# Nanobody changes at a helix-and-loop surface of CheB

The binder, a nanobody, covers a surface of the chemotaxis methylesterase CheB from candidate division NC10 bacterium CSP1-5. Nonpolar and acidic side chains mingle along one helix, flanked by a strand, loops and a neighbouring helix. The structures here are models, so every effect on binding is a prediction.

Target sequence: MKKIKILLANRPRMLREVVREIIEAQPDMEVVGEVPDPVELLVAVKDTVADAVILDLEDSEEPGLASHLLAGYPNLTIVGLAPNGKTAFVRPGRREIVDPTGANILSALRQASMSPCSSEEQVKKGESP

Starting nanobody: EVQLVESGGGLVQPGGSLRLSCAASGRTFGSYVMGWYRQAPGKGRELVAGIDSSGDPFGYADSVKGRFTISRDNAKNTLYLQMNSLRPEDTAVYYCAFAQRRSGSSYYSFKRYWGQGTLVTVSS

Computed backbone of the complex, before any changes:
Amino acid sequence: MKKIKILLANRPRMLREVVREIIEAQPDMEVVGEVPDPVELLVAVKDTVADAVILDLEDSEEPGLASHLLAGYPNLTIVGLAPNGKTAFVRPGRREIVDPTGANILSALRQASMSPCSSEEQVKKGESP
Amino acid sequence: EVQLVESGGGLVQPGGSLRLSCAASGRTFGSYVMGWYRQAPGKGRELVAGIDSSGDPFGYADSVKGRFTISRDNAKNTLYLQMNSLRPEDTAVYYCAFAQRRSGSSYYSFKRYWGQGTLVTVSS
Repeated sequence: MKKIKILLANRPRMLREVVREIIEAQPDMEVVGEVPDPVELLVAVKDTVADAVILDLEDSEEPGLASHLLAGYPNLTIVGLAPNGKTAFVRPGRREIVDPTGANILSALRQASMSPCSSEEQVKKGESP
Repeated sequence: EVQLVESGGGLVQPGGSLRLSCAASGRTFGSYVMGWYRQAPGKGRELVAGIDSSGDPFGYADSVKGRFTISRDNAKNTLYLQMNSLRPEDTAVYYCAFAQRRSGSSYYSFKRYWGQGTLVTVSS
């Protein structure tokens, strides 16, 4: 019932279409918008309360769009994806360079959406988070 | 209707400075996320820098970091871009913009509002 809400921000249209199809085939995920423009993306993250953003790998560079988003939304998951499909990141704080097949991207999104309580024993680390 | 008018462009030598302004009319823009974009000849439009409603900048292009500064004055409905240490590759038409959610769509989408642009030419 609970779906992972994902915004697609990759600038190349073909890449965005491929990613959208992969996600929309999943019963536990939904694409809530396609917002390749960074100004629109910032508005959309606030408005949709998205769980994750998938964007171009180059936007993951510091300081940049990804770091600005994480400063305002520390629980947001950011997946940076190269157009050739050979390189992907998951943020915050984690650098998981996995073979970025569709299945591995989906797995990373699912893992990031898990509550910190269910993935970590330390529940009260959340005196802040 | 919201109108955006850019000004401050011109011809400048490499190493020079310009300050671009974008005046907004028709409503208070203090709640909008805004940005400066540029389009060089034969290129697509790219974000130069964005600024959120709190005045925090984001998304500086790598090529302009340390040289350009975006700022806003919400009382005057004005967006600024201070451009220092200009280079020939900064030659472009510069646009200010914001986006507003398109109503009536079940899919999240936007209408973008652009100014007419101001030309910056950096040439010796």

Numbering is sequential along each chain, with no antibody scheme applied. Changes are always to the binder, and each mutant is compared with the parent sequence, the best design up to that point.

## Phenylalanine 58 to histidine, phenylalanine 98 to isoleucine, phenylalanine 110 to leucine

In CDR2, Phe58 rests against the target's Pro38, Val39, Leu42, Leu65 and His68. In CDR3, Phe98 has no consistent contact, while Phe110 covers target Val35, Glu40, Val43 and Ala44. Changing them to histidine, isoleucine and leucine, respectively, is predicted to be highly deleterious. No reliable pose emerges. Polar histidine may suit that largely nonpolar patch poorly, but the three effects cannot be separated.

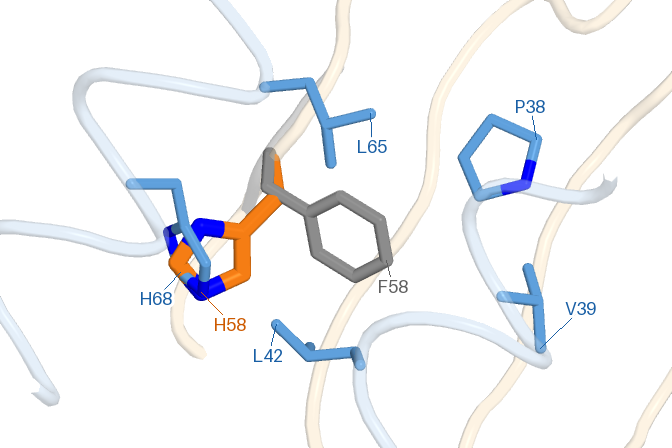
Phenylalanine 58 to histidine, laid onto the parent's pose, with the old side chain gray, the new one orange and target Pro38, Val39, Leu42, Leu65 and His68 blue. Here and below, any dashes link polar atoms that lie close in one sampled model; a bond that most other predictions lack is treated as absent in the text.

## Glycine 59 to glutamine

Gly59 in CDR2 makes no lasting contact with the target. With glutamine here, the mutant ranks better and becomes the parent sequence. Gln59 lies against target Pro38 and Leu65 and hydrogen-bonds to target Asp59, so the gain probably comes from engaging unused surface. Binder Phe58 also gains a backbone hydrogen bond to target Leu65, while binder Tyr37 loses contact with target Val39.

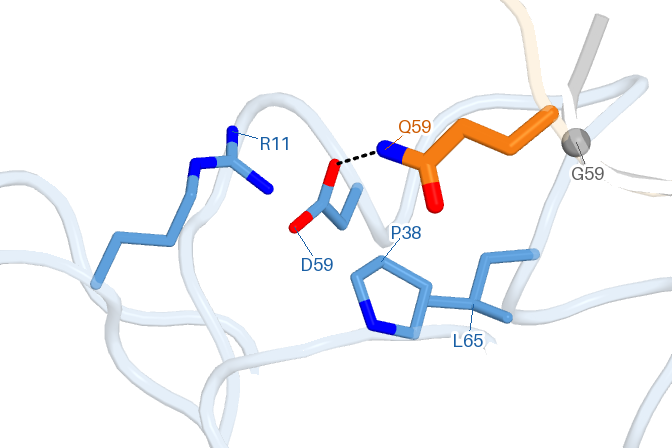
Glycine 59 to glutamine, with target Arg11, Pro38, Asp59 and Leu65.

## Serine 106 to glycine

Ser106 in CDR3 has no regular partner on the target. The change to glycine is predicted to be neutral, and serine stays. Glycine makes no contact either, suggesting that the hydroxyl contributes little.

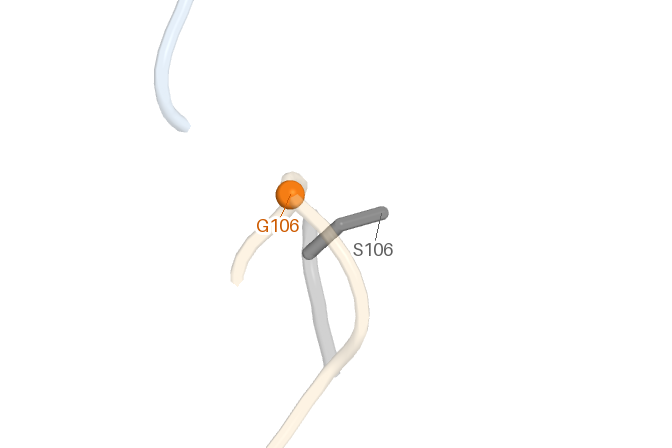
Serine 106 to glycine, with no target residue near enough to draw.

## Aspartate 56 to serine

Asp56 in CDR2 only grazes the target's His68. The serine mutant ranks about the same and is not kept. Serine brushes the same histidine, so charge seems unimportant at this edge.

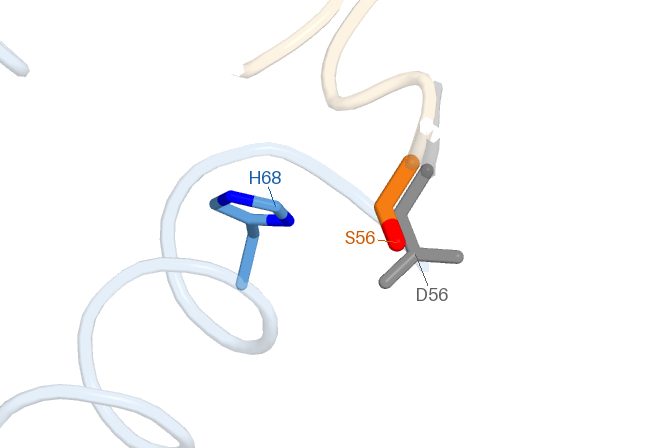
Aspartate 56 to serine, beside target His68.

## Arginine 101 to proline

Arg101 in CDR3 makes marginal contact with target Asp47. With proline in its place, the modelled interaction gets stronger, and the change is carried forward. Pro101 lightly touches target Val43 and Asp47, and the backbone bond between binder Phe58 and target Leu65 disappears. These contacts do not explain the gain; proline may steady the loop by restricting its backbone.

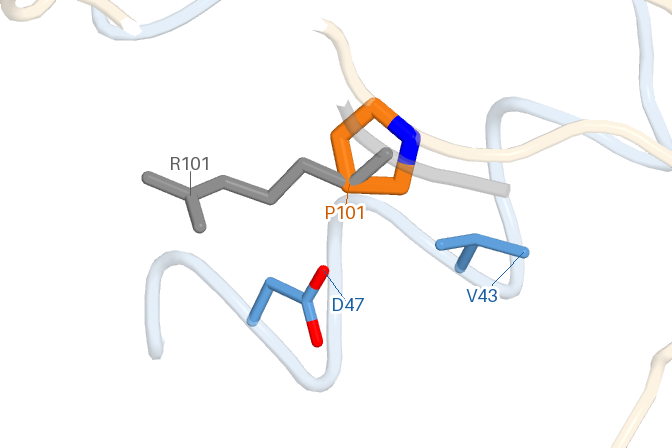
Arginine 101 to proline, with target Val43 and Asp47.

## Valine 33 to isoleucine, tyrosine 107 to phenylalanine, arginine 112 to serine

Val33 in CDR1 nestles against target Val39, Leu42 and Val43. In CDR3, Tyr107 touches and hydrogen-bonds to target Glu34, and Arg112 forms salt bridges with target Asp37 and Glu40. With isoleucine, phenylalanine and serine at these respective positions, the mutant is expected to be a weaker binder and is dropped.

Ile33 loses target Val43, Phe107 shifts to target Val31, and Ser112 offers only a hydrogen bond to Glu40. Losing the salt bridges is a plausible cause, though this mutant cannot single it out.

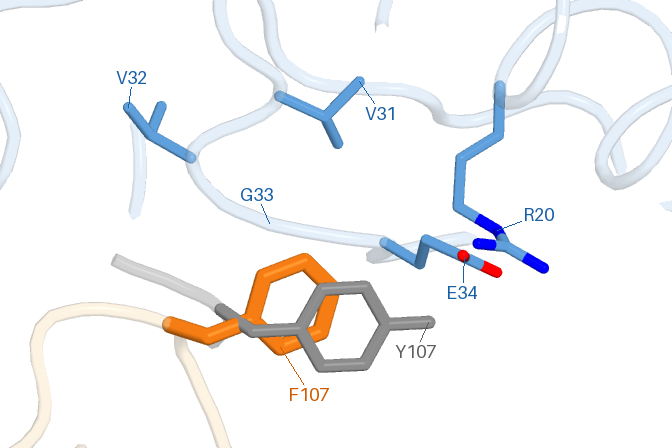
Tyrosine 107 to phenylalanine within the triple mutant, with target Arg20, Val31, Val32, Gly33 and Glu34.

## Tyrosine 107 to phenylalanine

Made alone, this change removes the hydroxyl through which Tyr107 bonds to target Glu34. The mutant is predicted to bind about as well, and the parent is retained. Phe107 skims target Arg20, Val32 and Gly33, and binder Phe58 regains its backbone bond to target Leu65. The Glu34 bond appears dispensable, which points to position 33, position 112 or the combination for the preceding loss.

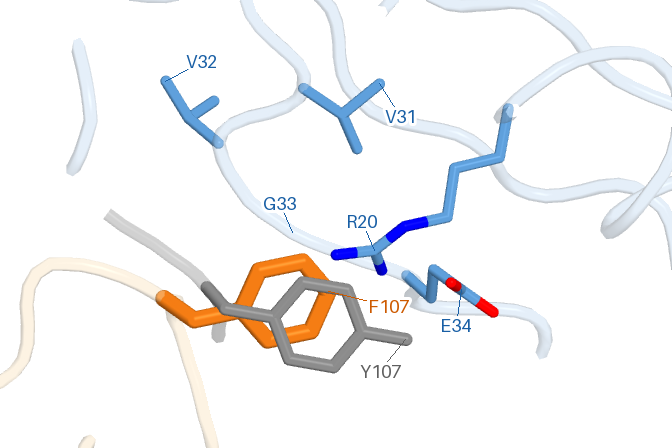
Tyrosine 107 to phenylalanine, with target Arg20, Val31, Val32, Gly33 and Glu34.

## Phenylalanine 110 to tyrosine

Phe110 lies across target Val35, Glu40, Val43 and Ala44. Adding a hydroxyl leaves the modelled interaction essentially unchanged, so the parent stands. Tyr110 keeps those contacts and hydrogen-bonds to target Asp47, and binder Tyr37, Ala99 and Arg112 gain contacts too. The new bond may merely repay the cost of displacing water from the polar groups.

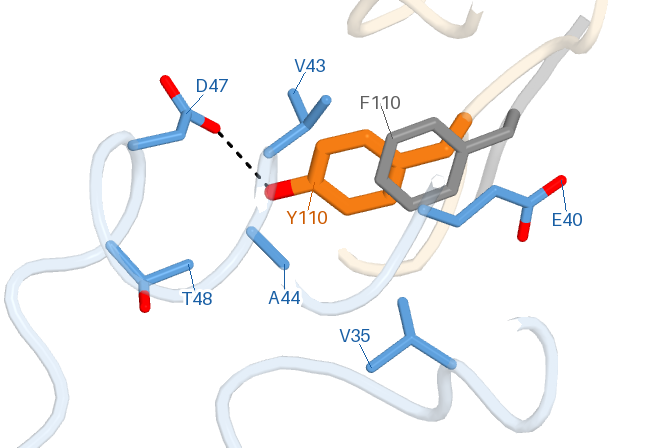
Phenylalanine 110 to tyrosine, with target Val35, Glu40, Val43, Ala44, Asp47 and Thr48.

## Serine 106 to phenylalanine

In the current parent, Ser106 just reaches target Val32. The phenylalanine mutant ranks worse and is set aside. Its ring finds no stable partner, so contacts say little about why. Since glycine is tolerated, bulk may disturb the loop.

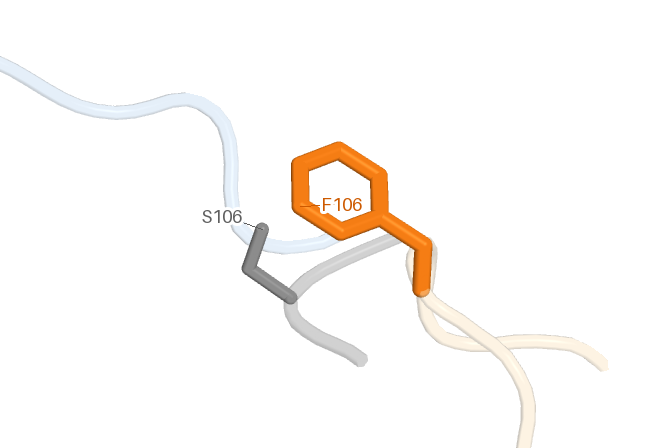
Serine 106 to phenylalanine, with the parent laid onto the new pose and no target residue close enough to draw.

## Tyrosine 107 to arginine

Tyr107 leans on target Glu34 and hydrogen-bonds to it. Substituting arginine is predicted to be neutral, and tyrosine remains. Arg107 only brushes target Val32 and forms no salt bridge with Glu34, a reminder that a nearby acid does not guarantee a charge pair.

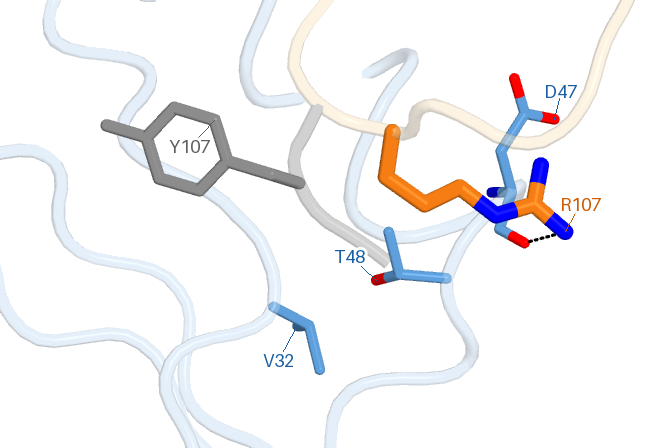
Tyrosine 107 to arginine, with the parent laid onto the new pose, near target Val32, Asp47 and Thr48.

## Proline 101 to glutamate

Pro101 is in light contact with target Val43 and Asp47. The glutamate mutant is predicted to bind worse, so proline stays. Glu101 puts a negative charge near Asp47, and repulsion probably contributes. Oppositely charged arginine also ranks below proline, so lost rigidity may matter too.

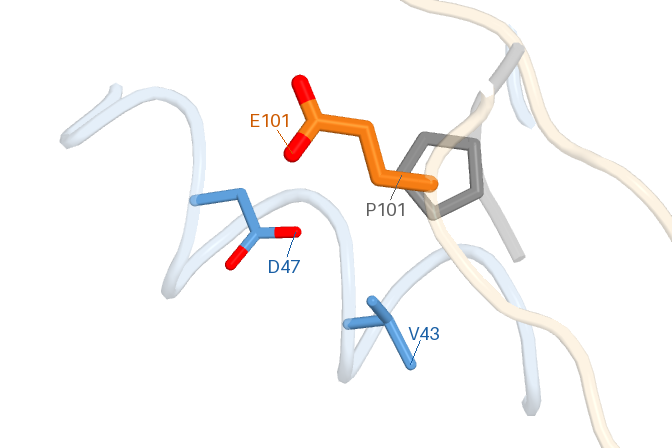
Proline 101 to glutamate, with target Val43 and Asp47.

## Aspartate 52 to tyrosine

Asp52 in CDR2 sits against target His68 and hydrogen-bonds to it. With tyrosine here, the mutant ranks far worse and is discarded. There is no dependable pose to inspect, but a large ring may crowd a site where the short carboxylate fits and accepts a bond.

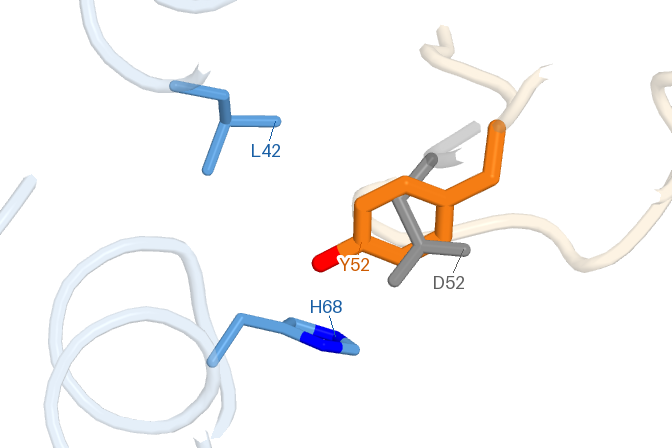
Aspartate 52 to tyrosine, with target Leu42 and His68.

## Tyrosine 108 to histidine

Tyr108 in CDR3 touches target Gly33, Ala44, Asp47 and Thr48, hydrogen-bonds to Asp47 and makes a backbone bond with target Val32. The histidine mutant ranks level with the parent and is not adopted. His108 contacts only target Gly33 and Glu34. Losing so much at no evident cost suggests that this loop can settle in more than one way.

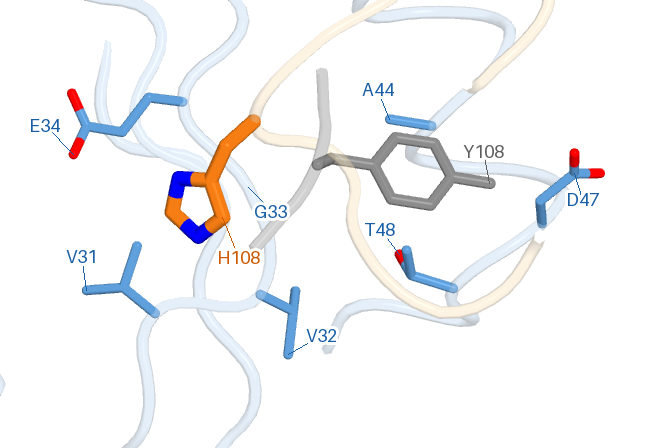
Tyrosine 108 to histidine, with target Val32, Gly33, Glu34, Ala44, Asp47 and Thr48.

## Phenylalanine 58 to leucine

Phe58 spans target Pro38, Val39, Leu42, Leu65 and His68. The leucine mutant is expected to be a much weaker binder, and phenylalanine stays. The model yields no trustworthy pose. Leucine is also nonpolar, so the patch probably needs the breadth and flatness of the phenyl ring. This fits the earlier mutant containing His58, whose ring is smaller and polar.

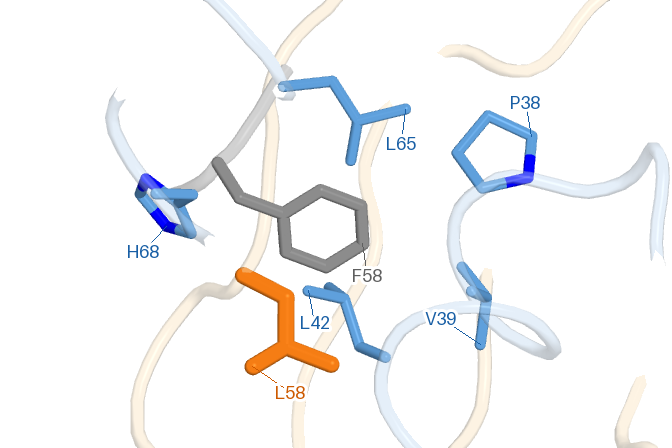
Phenylalanine 58 to leucine, with target Pro38, Val39, Leu42, Leu65 and His68.

## Tyrosine 107 to phenylalanine, tyrosine 108 to phenylalanine, phenylalanine 110 to valine

The two tyrosines hydrogen-bond to target Glu34 and Asp47, respectively, while Phe110 covers target Val35, Glu40, Val43 and Ala44. Removing both hydroxyls and shrinking position 110 to valine is predicted to be beneficial. All three changes enter the parent sequence.

Phe107 now lies against target Arg20, Val31, Val32 and Gly33. Phe108 keeps the backbone bond to Val32 and contacts with Ala44, Asp47 and Thr48, and takes over Val35 and Val43. Val110 touches only Glu40, while binder Pro101 settles against Asp47. The smaller valine may make room for Phe108, but no single change can be credited, and Phe107 alone is predicted to be neutral.

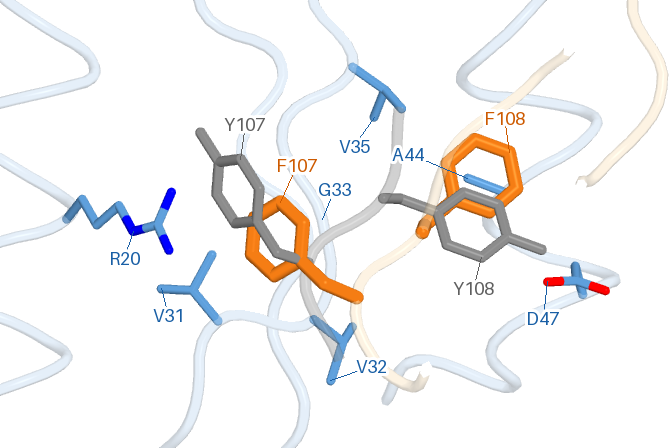
Tyrosines 107 and 108 to phenylalanine, with target Arg20, Val31, Val32, Gly33, Val35, Ala44 and Asp47.

## Valine 33 to glycine

Binder Val33 meets target Val39, Leu42 and Val43. With glycine, the modelled interaction gets weaker, and valine is retained. Only a faint contact with Val39 survives. Binder Tyr32 picks up Val43, but apparently cannot make up for the lost nonpolar side chain.

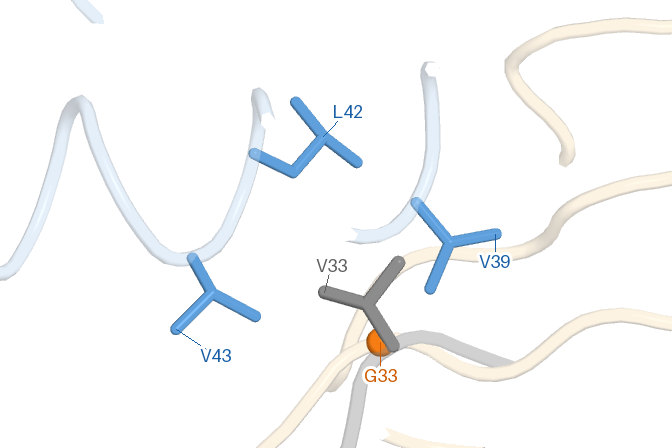
Valine 33 to glycine, with target Val39, Leu42 and Val43.

## Valine 33 to asparagine

Here an amide replaces the valine facing those three nonpolar residues. The mutant is predicted to bind far worse and is not kept. Asn33 touches only target Leu42, although binder Phe58 gains its backbone bond to target Leu65. Placing a polar group against this patch probably costs more than leaving a gap, as glycine does.

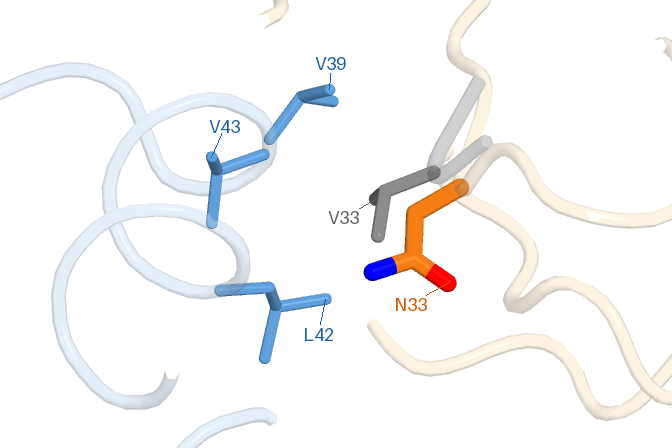
Valine 33 to asparagine, with target Val39, Leu42 and Val43.

## Phenylalanine 58 to leucine, alanine 99 to lysine, phenylalanine 107 to leucine

Phe58 covers the patch around target Leu42, Ala99 in CDR3 grazes target Glu40 and Val43, and Phe107 lies along target Val31 to Gly33 and Arg20. The mutant with lysine at 99 and leucine at the other two ranks far worse, leaving the parent in place. No convincing pose forms. Leu58 alone has a similar effect in an earlier parent, so little can be inferred about the other changes.

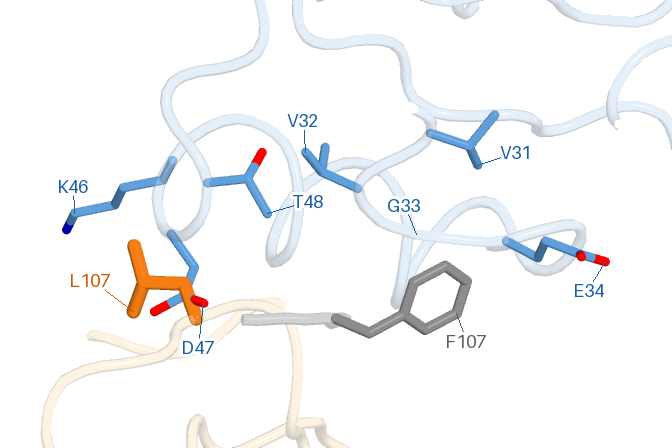
Phenylalanine 107 to leucine, laid onto the parent's pose, with target Val31, Val32, Gly33, Glu34, Lys46, Asp47 and Thr48.

## The resulting design and the target's preferences

The best design overall carries Gln59, Pro101, Phe107, Phe108 and Val110. It ranks far better than the start, with moderate confidence in its predicted interface.

Final nanobody: EVQLVESGGGLVQPGGSLRLSCAASGRTFGSYVMGWYRQAPGKGRELVAGIDSSGDPFQYADSVKGRFTISRDNAKNTLYLQMNSLRPEDTAVYYCAFAQPRSGSSFFSVKRYWGQGTLVTVSS

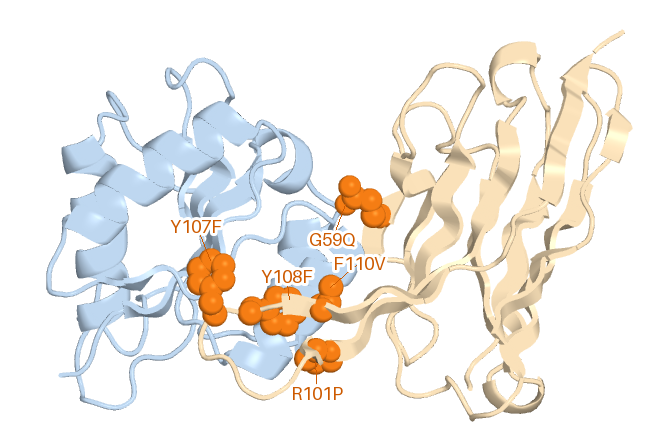
The final complex, with the target pale blue, the binder pale orange and the changed side chains as orange spheres.

The predictions favor close nonpolar cover of target Pro38, Val39, Leu42, Val43 and Leu65, supplied by phenylalanine at binder position 58 and valine at 33. Around this core, they favor a short acceptor at 52 for target His68 and glutamine at 59 reaching target Asp59. Framework Tyr37, bonded to target Asp37, and Leu47, against target Pro38 and Val39, also contribute contacts but are untested.

In CDR3, the models prefer proline at 101 and the combination of Phe107, Phe108 and Val110, with no evident need for tyrosine hydroxyls. Arg112 pairs with target Asp37 and Glu40 and seems worth keeping, though it is never changed alone.

The predictions argue against a smaller side chain at binder position 58, glycine or a polar amide at 33, bulky rings at 52 or 106, and a negative charge at 101 facing target Asp47.